# A nanobody against a SnoaL-like protein

The starting design was a nanobody that sat against the helices of a SnoaL-like domain-containing protein from Xanthobacteraceae, with its CDR3 loop running alongside a target strand. All structures and binding effects described here were predicted by computation, not measured.

Target: MDNATIISQLYESFARGDVTAVLERLDPAVEWFEAEGYPAVGGRHVGHAGVVEALSRVAADWDQLALIPDRFVAQDNCVIVLGVVSGSYRASRKSFRSRFAHEWLLRNGLVTLWRAHLDTALVREATTG

Starting nanobody: QVQLQESGGGLVQAGGSLRLSCAASGRITKNDVMAWFRQTPGKEREFVAAIVLANNETLYADSVKGRLTISRGNAKNTVSLQMNVLKPDDTAVYYCAAVLFENGQINGYWGQGTQVTVSS

A model of the two together, with the target as the first chain:
């Protein structure tokens, strides 16, 4: 199975709520990089615990956070996914919508790195009340 | 659609133990994640532990490994946090969370929290 298919299936598993399938595709020492300017969660998270922590922190503060991929570009061990991310900040009730780029690195069919890029100025503006 | 209720908080002496419980009502599936966070005044919520309901895989923050244990409770849709050898630094409001992944969205549900206070 090529890397683009692996990552496409990973997004599908995420969309249907199959957290186990998502984690099984991640290396136990995976590096998970939330965008640095993302409030509270920005920066490096390691391993399955780090991933669940990051996702849980995002879910703590954001309502209706939606992640819609629309383009997959693969080369060697890297897959770049483009799409739109949106959500509403619970405390302010303000929303944001940003294009994203996700960098996925794989080795032997397992994700070793994920990195998110998005417009964190839009995210931070939504958090101000 | 999901409601969470924590219980088991209270005042305890340093070195003591508490067991927190969280009962979920509403639509929880075996693919969902339940977690504990804690928060002290003036700080952001801190991840403590999580359990993946499908396979009972448990995940812990480094700061709590070996002292706090998350597990499934005896009742349906219940998780527990066994807290041992408590330190004053463990004083916080403890929140139960459920993290659902539905239709490309991440949705979090939170209880109202239960206070744990550890005295010297």
């Amino acid at each position: 199975m090529d890397n683009a298919t692996i990552i496409s299936q990973l997004y599908e598993s995420f969309a249907r709520g199959d957290v186990t399938a998502v984690l099984e595709r991640l290396d136990p020492a995976v590096e998970w990089f939330e965008a640095e300017g993302y409030p509270a969660v920005g920066g490096r998270h390691v391993g399955h615990a780090g991933v669940v922590e990051a996702l849980s922190r995002v879910a703590a503060d954001w309502d209706q956070l939606a992640l819609i991929p629309d383009r997959f570009v693969a080369q060697d061990n890297c897959v770049i996914v483009l799409g739109v991310v949106s959500g509403s900040y619970r405390a302010s009730r303000k929303s944001f919508r940003s294009r994203f780029a996700h960098e996925w690195l794989l080795r032997n069919g397992l994700v070793t790195l994920w990195r998110a890029h998005l417009d964190t100025a839009l995210v931070r503006e939504a958090t101000t009340g | 659609q999901v409601q969470l209720q924590e219980s088991g908080g209270g005042l305890v002496q340093a070195g003591g133990s508490l067991r927190l419980s969280c009962a979920a009502s509403g639509r929880i599936t075996k693919n969902d994640v339940m977690a504990w966070f804690r928060q002290t005044p003036g700080k952001e919520r801190e991840f403590v532990a999580a359990i993946v309901l499908a396979n009972n895989e448990t995940l812990y923050a480094d700061s709590v490994k070996g002292r706090l244990t998350i597990s499934r409770g005896n009742a349906k849709n219940t998780v527990s946090l066994q807290m041992n050898v408590l330190k004053p630094d463990d004083t916080a409001v403890y929140y139960c969370a459920a993290v659902l992944f539905e239709n490309g969205q991440i949705n979090g549900y939170w209880g109202q929290g239960t206070q744990v206070t550890v005295s010297s």

Residues are numbered sequentially along each chain, not by an antibody scheme. In CDR3, Phe101 and Ile106 lay against target Phe14 and its hydrophobic neighbours, while the loop's backbone hydrogen-bonded to target Ala15, Gly17, Leu65, Leu67 and Arg90. CDR1 met target Gly17 to Val19, and CDR2 reached target His48. Framework residues Phe37, Phe47 and Trp110 covered the target helix from Glu53 to Ala60.

## CDR1 and the CDR3 turn

The first step put glycine in place of Asn31, which had rested on target Gly17 and Asp18. The mutation was expected to help and was kept. Gly31 only grazed target Gly17 and Val19, but binder Val52 gained contact with target Val19, Asn55 bonded to target Thr20, and Gly108 to target Ala59. Other contacts disappeared, including the bond from Glu57 to target His48. Glycine's flexibility may have let the loops settle differently.

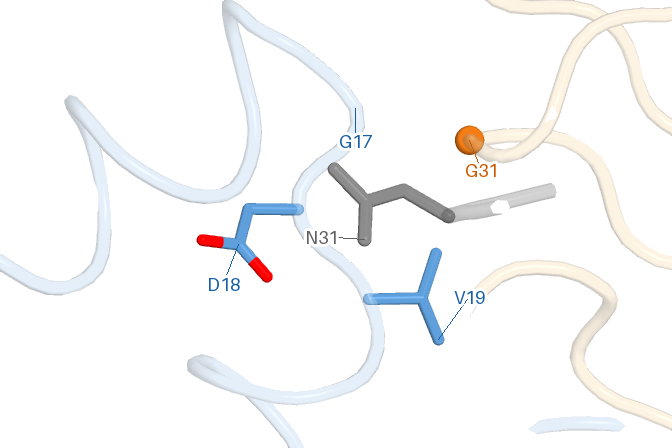
Glycine in place of Asn31 near target Gly17, Asp18 and Val19, with the old side chain gray, the new orange and target residues blue. Each close-up shows one of several predicted models, with close polar atoms joined by dashes; the discussion ignores those that don't recur across predictions.

Next came asparagine back in place of Gly31, arginine in place of Glu57 and alanine in place of Gly104. The old residues had only brushed the target, near its Gly17, His48 and Ala15 respectively. This combination scored above the best design so far and replaced it. Asn31 bonded to the backbone of target Arg16, binder Arg57 lay against target His48 and bonded to it, and Ala104 made backbone bonds with target Ala15 and Leu67. Firmer hydrogen bonding probably contributed, though no single mutation could be credited.

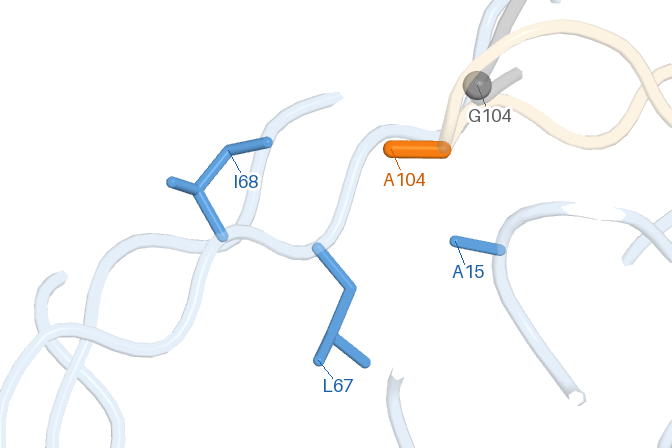
Alanine in place of Gly104, with target Ala15, Leu67 and Ile68.

The third step tried glutamate in place of both binder Arg57 and Ala104, which held those bonds, and leucine in place of Gly108, whose backbone bonded to target Ala59 and Arg90. It scored far below the best design so far. Glu57 still bonded to target His48, but Glu104 lost target Leu67, and Leu108 traded its backbone bonds for contact with target Ser56, Ala59 and Ala60. Disrupted backbone pairing was a plausible cause.

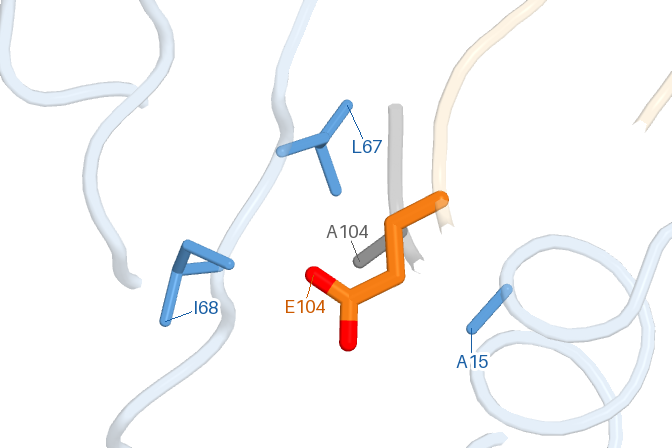
Glutamate in place of Ala104, with target Ala15, Leu67 and Ile68.

## Along the target's helices and strand

Alanine went in place of both Val33 and Val99, with glutamine in place of Asn55. Val33 had touched target Val19, Val99 had covered target Ser56 and Ala59, and Asn55 had bonded to target Thr20. Together these were expected to hurt greatly. Gln55 kept the bond, but the alanines made little or no contact, and Asn31 lost its hold on the target. Trimming the valines probably left hydrophobic gaps.

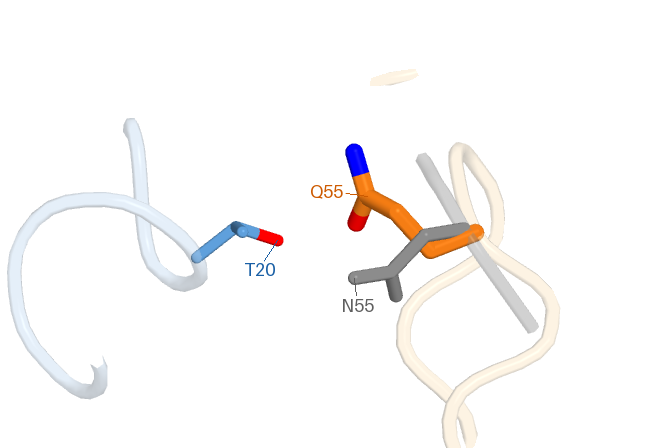
Glutamine in place of Asn55, beside target Thr20.

The fifth step was a single mutation, tyrosine in place of Gly108, the backbone partner of target Ala59 and Arg90. The result fell far below the best design so far. The nanobody could not be placed reliably, so there were no contacts to read; there may have been no room for a ring so near the helix.

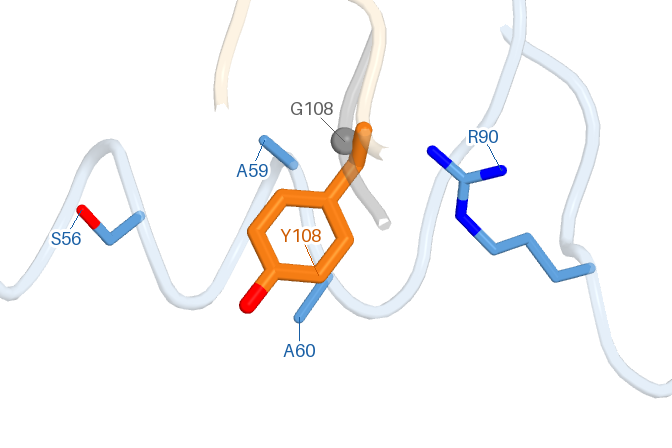
Tyrosine in place of Gly108, with target Ser56, Ala59, Ala60 and Arg90.

Tyrosine in place of Gly108 was then combined with isoleucine in place of Leu59 and threonine in place of Ile106. Leu59 had lain on target His48, Ala49 and Val52, and Ile106 on target Phe14, Ala59 and Leu65. This also scored far below the best design so far, again without a dependable placement. Since the tyrosine had been enough to do that alone, the other mutations could not be judged.

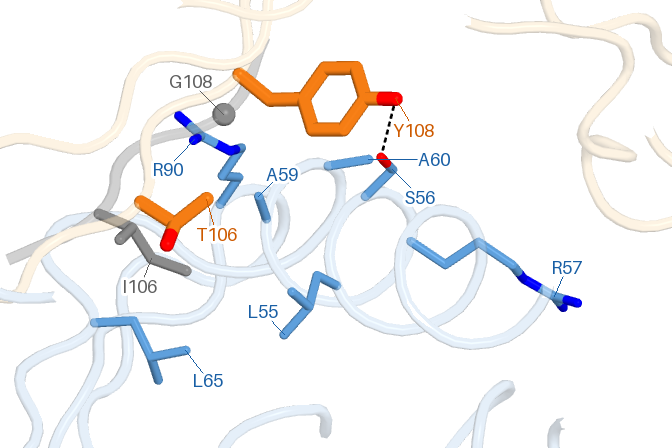
Tyrosine in place of Gly108 and threonine in place of Ile106, near target Leu55, Ala59, Leu65 and Arg90.

The seventh step brought phenylalanine in place of Asp32, isoleucine in place of Val99 and arginine in place of Gln105. Asp32 had no stable target contact, Val99 touched target Ser56 and Ala59, and Gln105 lay along target Gln64 to Ala66. The set was expected to help and became the best design so far. Phe32 also stayed off the target, Ile99 kept valine's partners, and Arg105 bonded to the backbone of target Gln64 while touching target Ala66. That bond or isoleucine's extra bulk might have explained the gain.

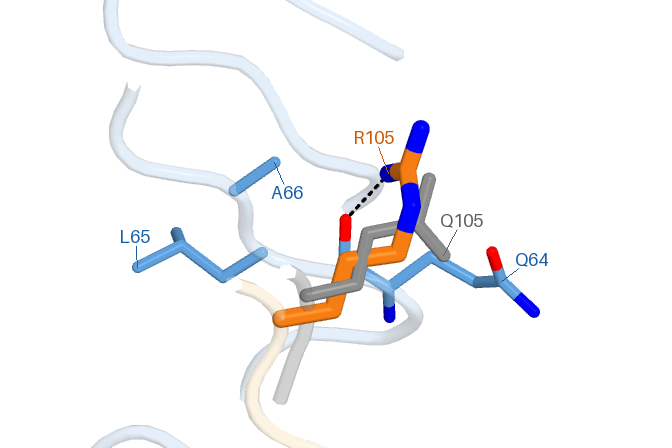
Arginine in place of Gln105, with target Gln64, Leu65 and Ala66.

## CDR3 and its surroundings

Leucine in place of Asn31, serine in place of binder Arg57 and alanine in place of Gly108 followed. The old residues had bonded to target Arg16, His48 and Arg90 respectively. The design scored far below the best so far. Leu31 and Ser57 lost steady contact, and Ala108 touched target Ala59 without the bond to target Arg90. Losing polar anchors in all three loops was the likely cost.

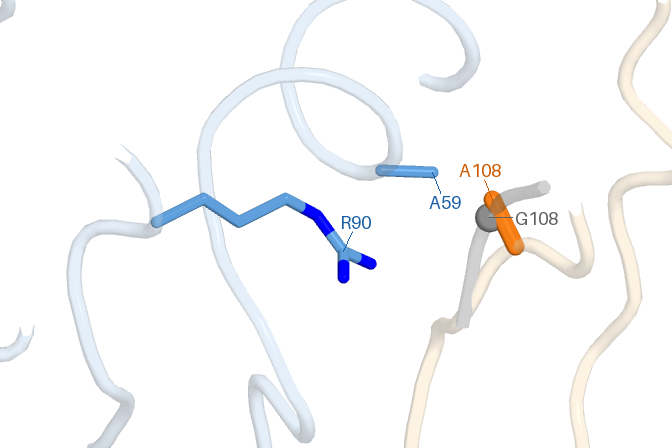
Alanine in place of Gly108, with target Ala59 and Arg90.

The ninth step put tyrosine in place of Phe101, which nestled among target Phe14, Val19 and Leu55. This was expected to hurt. Tyr101 kept those partners and made a backbone bond with target Gly17, so the contacts did not explain the decline. Perhaps the hydroxyl was costly to bury in a hydrophobic patch.

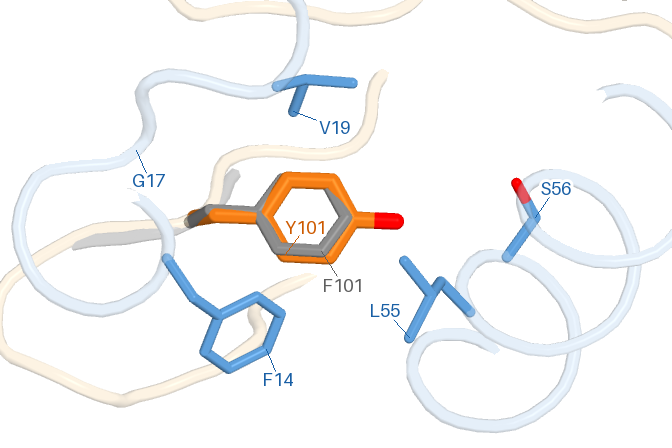
Tyrosine in place of Phe101, among target Phe14, Gly17, Val19 and Leu55.

Glycine then went in place of Ala104, which touched target Ala15 and shared backbone bonds with it and target Leu67. The design scored about level with the best so far, and alanine stayed. Gly104 kept only the bond to target Leu67, suggesting that the methyl group and its accompanying contacts mattered little here.

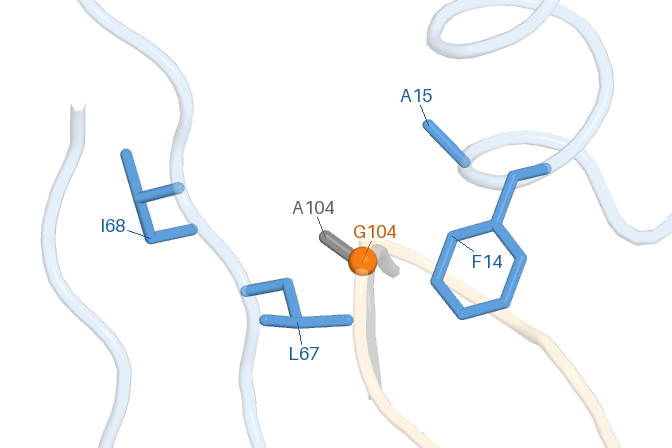
Glycine in place of Ala104, near target Phe14, Ala15 and Leu67.

The eleventh step combined phenylalanine in place of Asn55 with serine in place of both Asn103 and Gly108. These had bonded to target Thr20, Ala15 and Arg90 respectively. The mutations were expected to hurt badly. Phe55 touched target Thr20 without bonding, Ser103 kept its backbone bond, and Ser108 bonded to target Ala59 and Arg90. Nearby, however, Arg105 lost target Ala66 and Asn107 lost its bond to target Gln64, hinting that CDR3 had shifted along the strand.

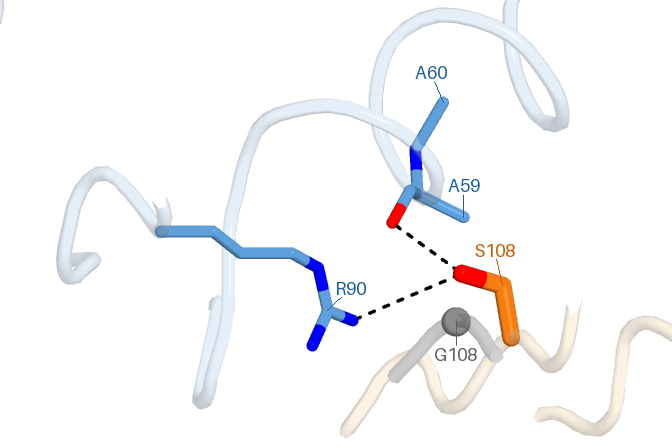
Serine in place of Gly108, with target Ala59, Ala60 and Arg90.

Glutamate in place of Gly108, the partner of target Arg90, was tried alone. It scored far below the best design so far. Glu108 bonded to target Ser56 and the backbone of target Ala60, but no longer to target Arg90. Ile99 lost target Ala59, and Asn107 lost target Gln64. The side chain probably made its own contacts by displacing the loop.

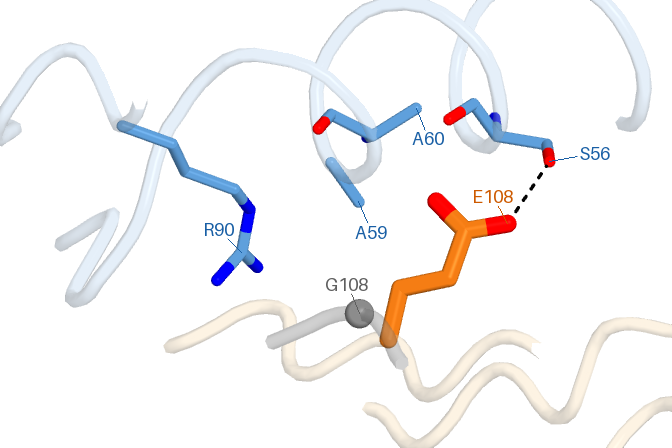
Glutamate in place of Gly108, with target Ser56, Ala59, Ala60 and Arg90.

## CDR2 and the neighbouring loops

The thirteenth step put tyrosine in place of both binder Val52 and Asn55, and threonine in place of binder Arg57. Their respective target partners had been Val19, Thr20 and His48. The combination was expected to hurt substantially. Both tyrosines reached target Thr20 and Leu23, and Thr57 moved to target Ala49. Meanwhile Val33, Phe37 and Glu44 lost contact with target Val19, Ser56 and Ala40 respectively, suggesting that the larger rings had tilted the nanobody.

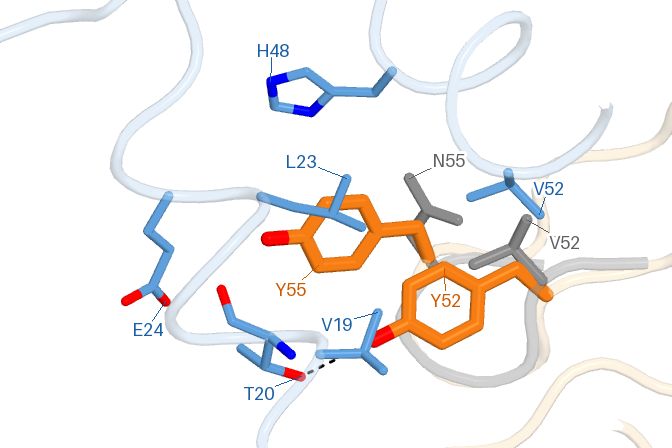
Tyrosine in place of binder Val52 and Asn55 near target Val19, Thr20 and Leu23, with the old binder laid onto the new pose.

Next were glycine in place of Ala35, isoleucine in place of binder Arg57 and leucine in place of Phe101. Ala35 had skimmed target Ser56, Arg57 had held target His48, and Phe101 had spanned target Phe14, Val19 and Leu55. This scored below the best design so far. Gly35 and Ile57 made no lasting contact, Leu101 fell short of target Leu55, and Asn107 and Gly108 lost their bonds. Any of these losses could have contributed.

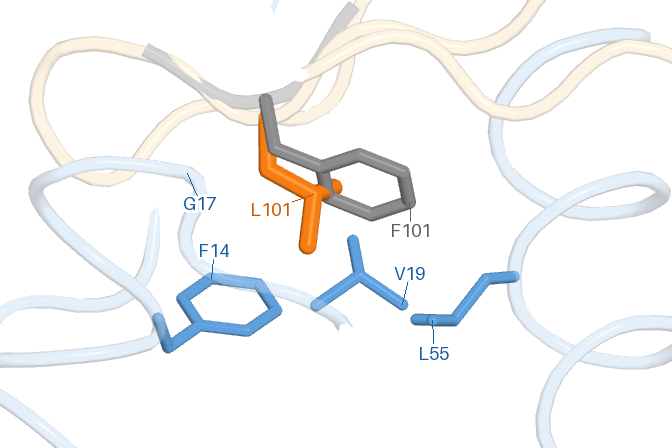
Leucine in place of Phe101, among target Phe14, Gly17, Val19 and Leu55.

The fifteenth step tried tyrosine in place of Ala54, glutamine in place of Asn55 and isoleucine in place of Gly108. Ala54 had grazed target Thr20, Asn55 had bonded to it, and Gly108 had bonded to target Arg90. The design landed far below the best so far. Tyr54 found no steady partner, Gln55 touched target Thr20 without bonding, and Ile108 exchanged its bond for contact with target Ala59 and Ala60. Ile99 again lost target Ala59, consistent with crowding at position 108.

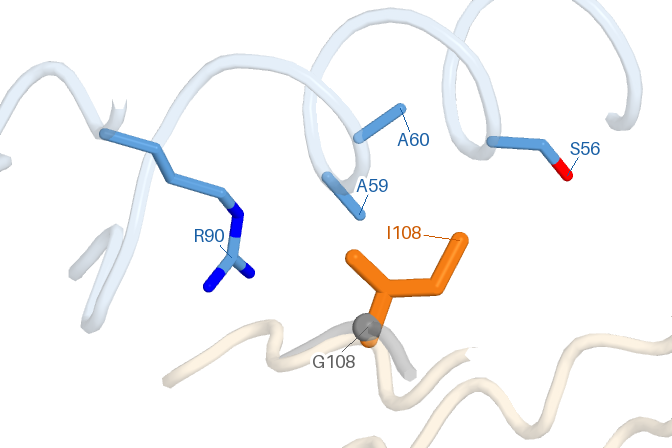
Isoleucine in place of Gly108, with target Ser56, Ala59, Ala60 and Arg90.

## The whole interface

The best design overall came from the seventh step and scored far above the start, with a confidently predicted interface. It carried Phe32, Arg57, Ile99, Ala104 and Arg105, while position 31 had returned to asparagine.

Final nanobody: QVQLQESGGGLVQAGGSLRLSCAASGRITKNFVMAWFRQTPGKEREFVAAIVLANNRTLYADSVKGRLTISRGNAKNTVSLQMNVLKPDDTAVYYCAAILFENARINGYWGQGTQVTVSS

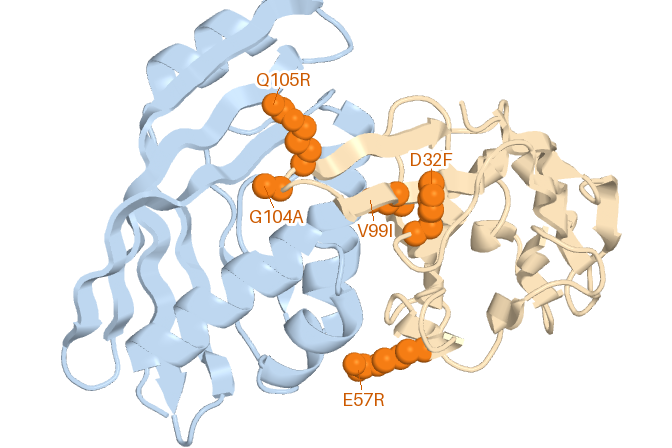
The final complex, with the target pale blue, the binder pale orange and side chains that differ from the start as orange spheres.

The predictions favored a CDR3 whose backbone lay close enough to bond with target Ala15, Leu65, Leu67 and Arg90. Glycine at binder position 108 was the clearest preference: every design replacing it scored far lower, although only tyrosine and glutamate were tested alone. Position 104 accepted alanine or glycine.

Hydrophobic contact came from Phe101 and Ile106 around target Phe14, binder Val33 and Val52 on target Val19, and a branched side chain at position 99 beside target Ala59, backed by the framework aromatics. Around these, the favored design used polar side chains, with binder Asn31, Asn55, Arg57 and Arg105 bonding to target Arg16, Thr20, His48 and Gln64 respectively.

The predictions argued against a side chain at binder position 108 and against tyrosine at 101. Less certainly, because the mutations came in groups, they disfavored shrinking positions 33 and 99 or adding large rings to CDR2, even where those rings made new contacts.